# Editing a minibinder against a RICIN domain-containing protein

The target was a RICIN domain-containing protein from Streptomyces goshikiensis.

Target sequence: MASGAALALAGLALAAPSAEADVITFYSRLESASTANKCLGIYGGGTSNGTLAIQWSCNQNRDQYWFTESAGNTGGYLLKNLNGLCLEAPGWTNEPGAQLGQWSCHGGANQVWHISGEGYGGHRYQKTNSNLCISVEGGSPNNGARIIQWPCNNAADQYFKVGSIQVG

Starting binder: DGETFELNDPKDLKKLLKIILKALENGNFGMKIPEFEHLIKKLYHRQQKSIEEEEDEDEKEELEEIKKLLIKVLKAIKKKKQ

Here is the predicted structure of the unmutated complex.
């Protein structure tokens, strides 16, 4: 369970630079390229560390809106949702087929994604220092399909399109 | 906050581009510029095709306004990169 320390970390960062004008951040749905009207989201719209990532019918809930934040000198990005949590490979696993989840953003390699392909109107996201890409398990068209890491390929189930935008 | 902008809706796109341009000009933009520039270029090319295919002059005029906003955003992005 995230503690007040996790909120203080994020809150302190925001408070410290508040001398600047308000920062406007643009979040977008990441829509499956393999199935119309399906989006990368978090099970149950959950806000806890460890909640698993799933494909679900596109909606306007905070768990389906993602911001690509630079991960410093890595050349990659954090994928941070409107609830402030990052898409990650749990436990730094490199197992093909492992389901992704969300966790407090820390910038470790398991939370850093590179745009390694463009196709089907969208982008493929490859975990840093790996050959594993964000994928919809089995190319499933269904709600609840697991979002996994899988050897990068050119199938549409590894590509996600920028959808509607929310300002945060 | 919480307002949703559908990129396929010309009125939403126009409103969003105005917000983006203002944020870029004021230095309040929180999105990674290179990835964002790529999106804006894709929208520009889509917009150009829409204008070329549109037969209604009133609709074409609205599409041209959006194209002008896309150009302004691209110029603002280039200034930030300098």

All structures and outcomes were computed, and none was measured experimentally.

## Round 1: E to D at position 3, L to F at 7, N to F at 28, E to S at 35

This variant seemed, by prediction, to bind far less strongly than the starting design, which remained the baseline. Originally, the binder's loop residue L7 lay against target I165, its N28 hydrogen-bonded to target D22 and I24, and its helical E35 to target T68. The variant could not be placed reliably, and no single edit could be blamed.

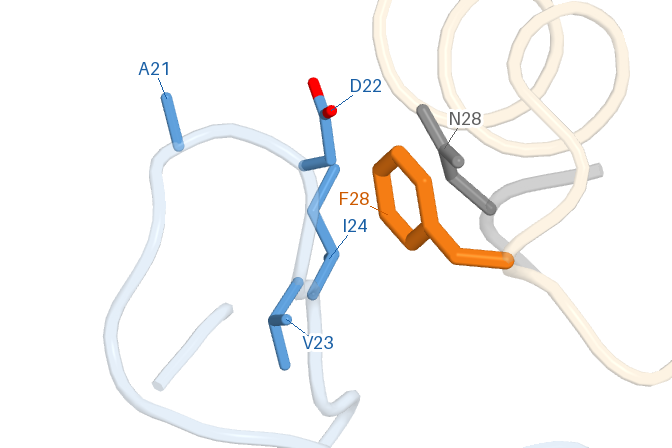
N to F at position 28 near target D22 and I24, with the old side chain gray, the new one orange and target residues blue. The close-ups each come from a single predicted structure, whose polar contacts are dashed; a bond that most other predictions lack is treated as absent in the text.

## Round 2: E to R at position 6, F to E at 29, E to R at 35

Introducing these edits lowered predicted binding, so they were dropped. Binder E6 had formed a salt bridge with target R29, and binder F29 had rested on target F26. Reversing the first charge and putting an acid beside an aromatic ring plausibly hurt, although the variant's position was too uncertain to confirm this.

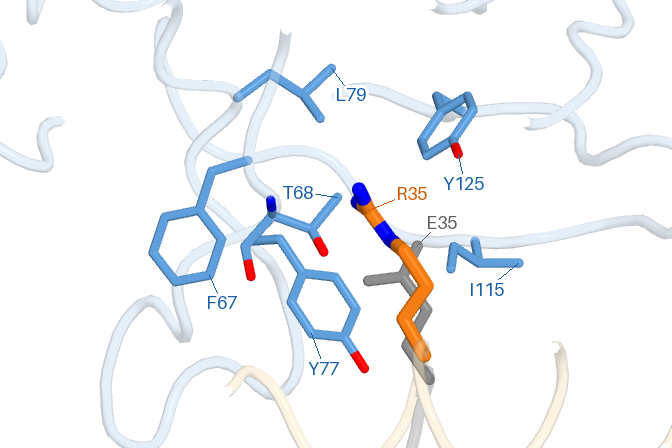
E to R at position 35, overlaid on the baseline pose near target T68, Y77 and I115.

## Round 3: N to D at position 28, E to D at 35, L to N at 39

Versus the baseline, this variant was predicted to bind far worse and was discarded. In the binder's second helix, E35 had reached target T68 and I115, while L39 met target V162. A shorter acid and a polar amide may have served those contacts poorly, but no dependable complex emerged.

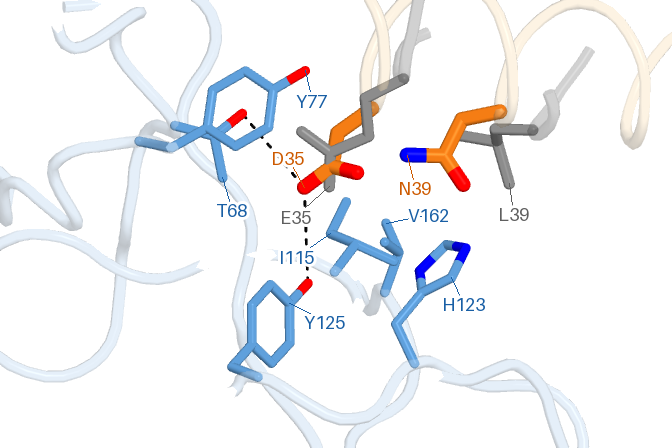
E to D at position 35 and L to N at 39, near target T68, I115 and V162.

## Round 4: G to N at position 2, F to M at 5, L to R at 7

The modelled variant appeared to bind far less strongly, and the baseline stayed. Binder F5, in the first strand, and nearby L7 had both covered target I165. That hydrophobic side chain was probably a poor partner for arginine, though the edits came together and their placement was unresolved.

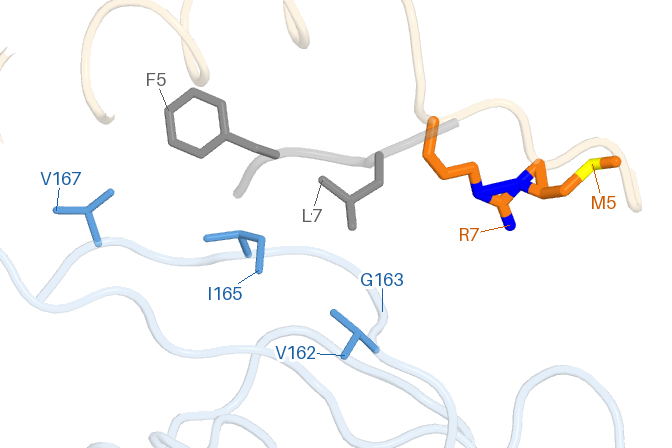
F to M at position 5 and L to R at 7, overlaid on the baseline pose near target I165.

## Round 5: G to V at position 2, E to Y at 3, L to R at 16, F to L at 29

Introducing this set sharply lowered predicted binding, and it was rejected. Binder L16, in the first helix, and F29 had both pressed against target F26. With no trustworthy pose, one could only infer that adding charge and removing a ring disturbed this hydrophobic cluster.

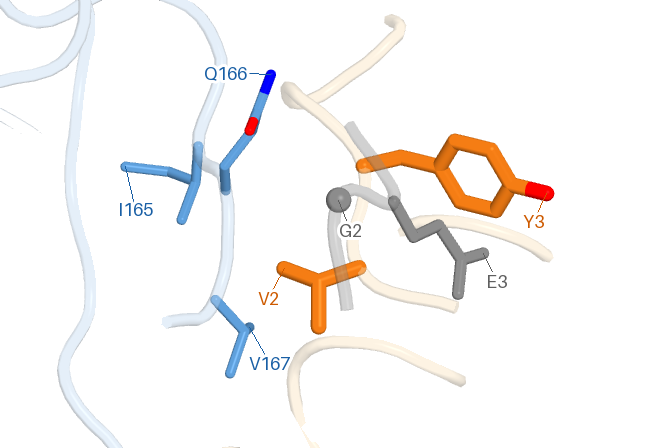
G to V at position 2 and E to Y at 3, overlaid on the baseline pose near target Q166 and V167.

## Round 6: E to Q at position 3, N to K at 28, L to H at 39, E to K at 62

Versus the baseline, this combination was predicted to bind better and was carried forward. Where binder E3 had only grazed the target, Q3 made a backbone hydrogen bond with target V167. Binder F5 and E6 also gained hydrogen bonds to target S164.

Binder K28 kept the backbone bond to target I24 but lost asparagine's contacts with D22. Binder position 39 exchanged target V162 for G11, while position 62 had no lasting contact before or after. Better strand pairing may have helped, but no edit was isolated.

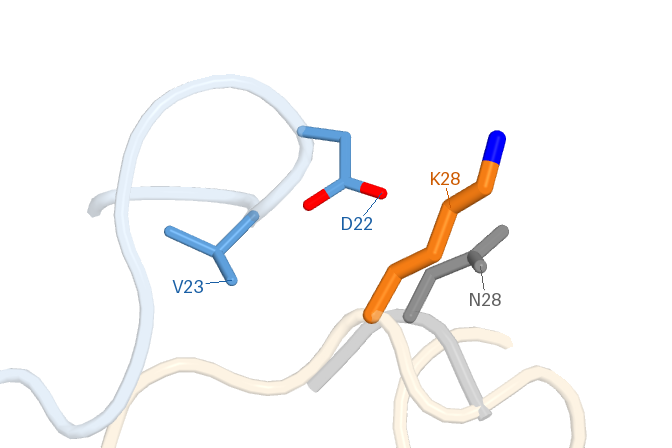
N to K at position 28 near target D22 and V23, with the old binder overlaid on the new pose.

## Round 7: Q to E at position 3, L to F at 7, L to Y at 13, M to P at 31

This variant seemed, in the predictions, to bind far less strongly and was not kept. Binder L7 had nestled among several target residues, including V162 and I165, and binder M31 had touched target L12, A15 and F26. Proline might have distorted the loop, but no reliable structure separated the possible causes.

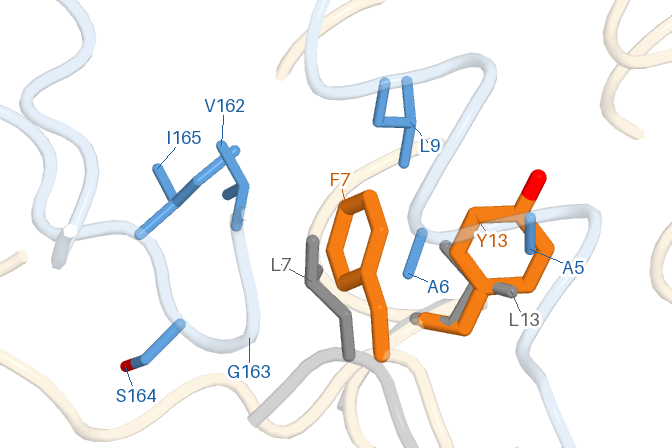
L to F at position 7 and L to Y at 13, overlaid on the baseline pose near target L9 and I165.

## Round 8: G to K at position 30

Introducing lysine lowered predicted binding, so glycine stayed. The binder's loop glycine had only brushed the target, whereas lysine contacted target V23, T25 and F67 and made a backbone bond with I24. These added contacts did not explain the decline.

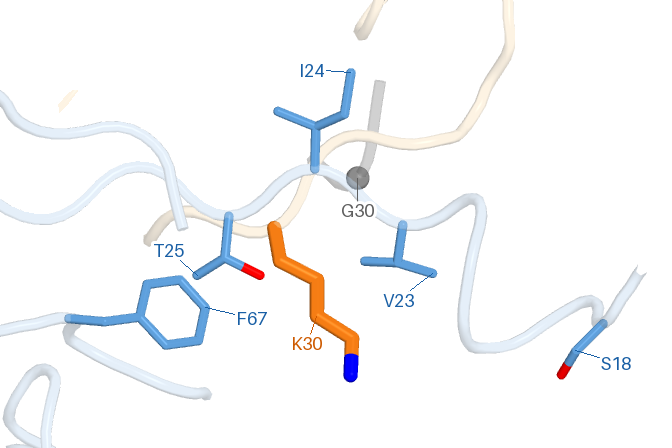
G to K at position 30 near target V23, I24, T25 and F67.

## Round 9: F to R at position 5

Versus the baseline, arginine was predicted to bind far worse and was rejected. Binder F5 had hydrogen-bonded through its backbone to target S164 and I165 while leaning on V167. This edit alone left no credible pose, suggesting that the strand relied on a hydrophobic side chain as well as backbone pairing.

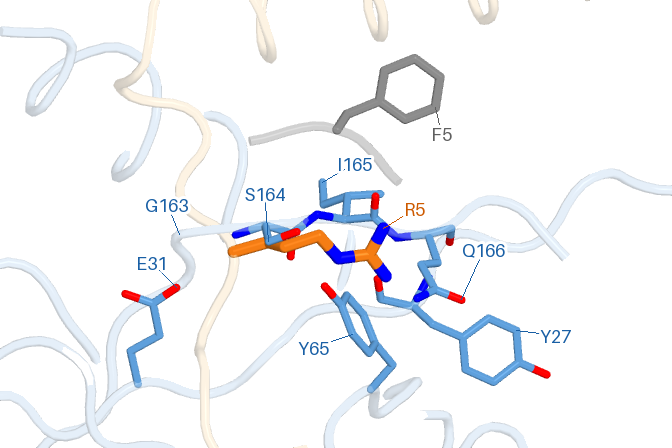
F to R at position 5, overlaid on the baseline pose near target S164 and I165.

## Round 10: D to N at position 1

The modelled variant seemed to bind about as strongly as the baseline, which was retained. Both versions of the binder's first residue merely skimmed target V167, so its charge apparently mattered little here.

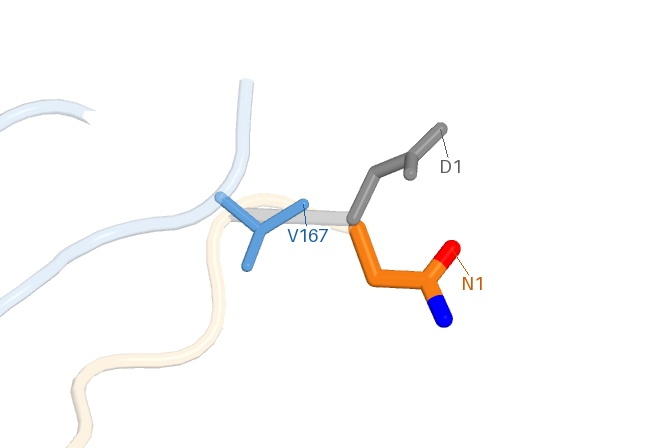
D to N at position 1 beside target V167.

## Round 11: M to H at position 31, K to M at 42, H to Y at 45

Introducing these edits raised predicted binding and set a new baseline. The binder shifted, and its H31 lay against target T25, F26 and F67, adding a hydrogen bond to the F26 backbone that methionine had lacked. Binder M42 met target G121, where lysine had held no steady contact, and binder F36 joined the cluster around target F26. Binder position 45 still had no stable partner. Histidine's polar ring plausibly suited an exposed backbone, but the credit belonged to the set.

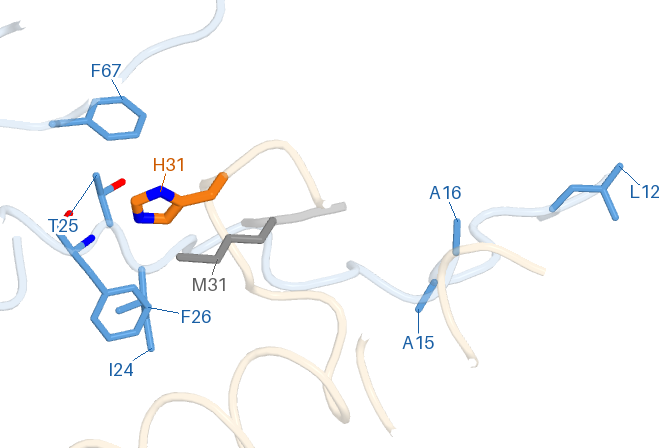
M to H at position 31 near target T25, F26 and F67.

## Round 12: K to Y at position 49

Versus the baseline, tyrosine was predicted to bind better and was kept. Lysine, in the binder's second helix, had made no persistent contact, whereas tyrosine settled against target Y120 and G121. Its broad ring probably extended the interface onto this loop. The pose also shifted, with binder K32 gaining a hydrogen bond to target T25 and binder F5 losing one to target S164.

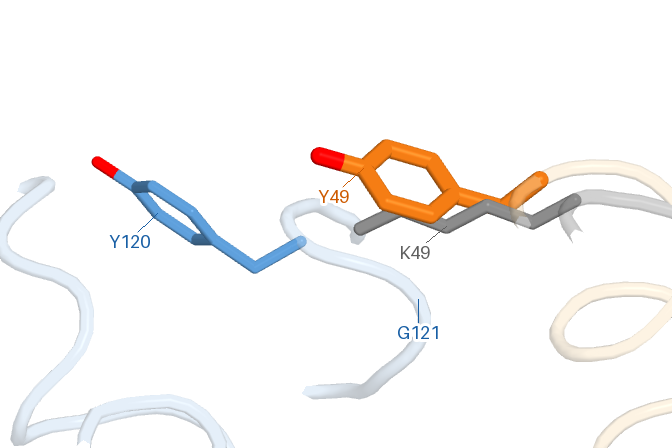
K to Y at position 49 near target Y120 and G121, with the old binder overlaid on the new pose.

## Round 13: K to Y at position 28

The tyrosine variant appeared, by computation, to bind less strongly, so lysine remained. Both binder residues touched target I24 and bonded to its backbone, and tyrosine also reached target D22. Binder L7 lost target I165, but other contacts formed, leaving no clear explanation.

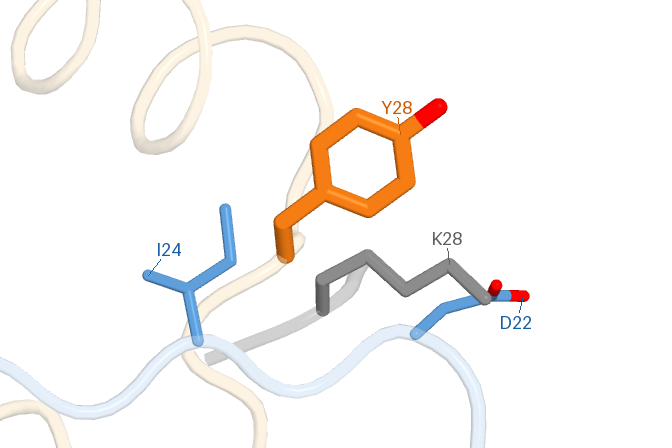
K to Y at position 28 beside target D22 and I24.

## Round 14: L to Y at position 7

Introducing tyrosine raised predicted binding, and the edit entered the baseline. Leucine had touched target G163 and I165, while tyrosine kept only G163. The benefit may have been indirect, since binder E6 gained a hydrogen bond to target S164 and binder G30 a backbone bond to target I24, although some other contacts disappeared. Phenylalanine and arginine had been tried here only alongside other edits, preventing a clean comparison.

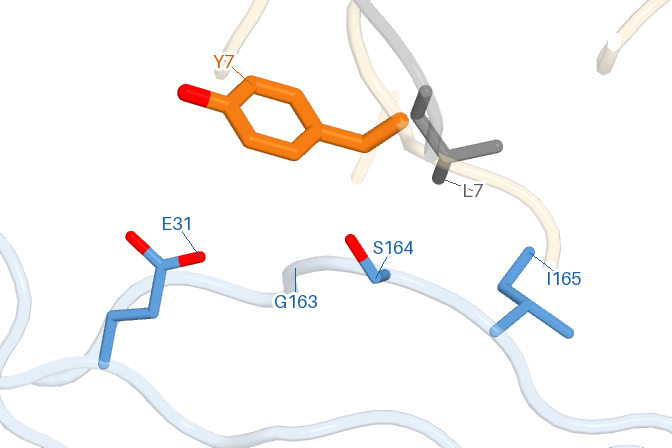
L to Y at position 7 near target G163, S164 and I165.

## Round 15: G to K at position 30

Versus the updated baseline, lysine was again predicted to bind worse and was dropped. It touched target V23 but gave up glycine's backbone bond to target I24, and binder E35 lost a hydrogen bond to target S70. Because lysine had fared worse both with and without the I24 bond, the loop may have favored glycine's small size or flexibility.

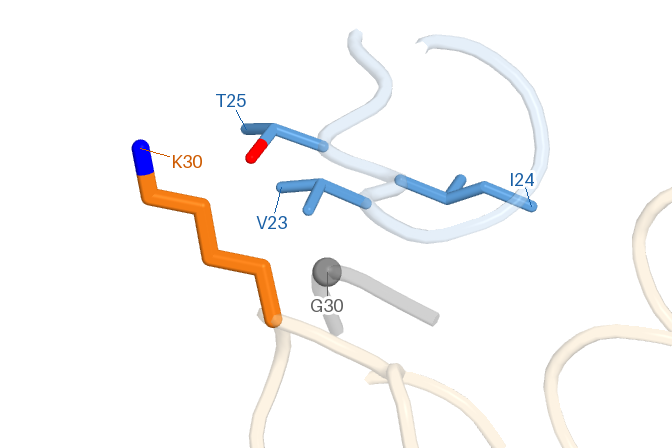
G to K at position 30 near target V23, I24 and T25.

## What the target wanted from a binder

The best design combined the edits of rounds 6, 11, 12 and 14. Its interface was confidently modelled, and its predicted binding was far better than at the start.

Final binder: DGQTFEYNDPKDLKKLLKIILKALENGKFGHKIPEFEHHIKMLYYRQQYSIEEEEDEDEKEKLEEIKKLLIKVLKAIKKKKQ

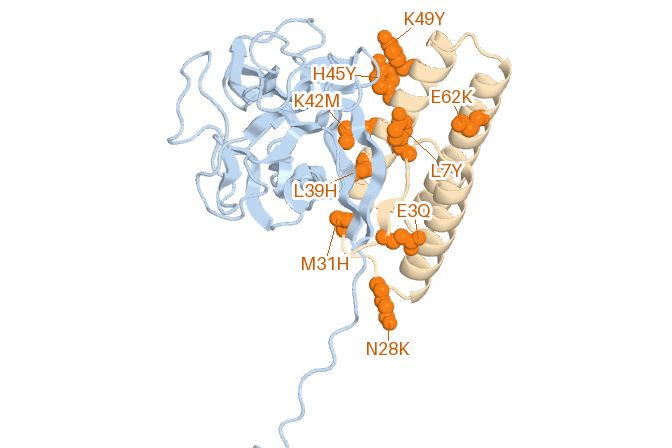
The final complex, with the target pale blue, the binder pale orange and side chains changed from the start as orange spheres.

The predictions favored three contact regions. First, binder Q3 and hydrophobic F5 paired with the target backbone at V167 and I165, followed by acidic E6 facing target R29 and Y7 on target G163. Second, the binder's hydrophobic L16, I19, I20, F29 and F36 surrounded target F26, while its K28, G30 and H31 hydrogen-bonded to the nearby target backbone. Third, the binder's second helix offered polar E35 and H39 to target S70 and S28, and the larger surfaces of M42, Y45 and Y49 to the target stretch from E118 to H123.

The predictions disfavored arginine at binder position 5, lysine at 30 and tyrosine at 28, each tested alone. Charges in the cluster around target F26 also looked unfavorable, though that evidence came only from combined edits.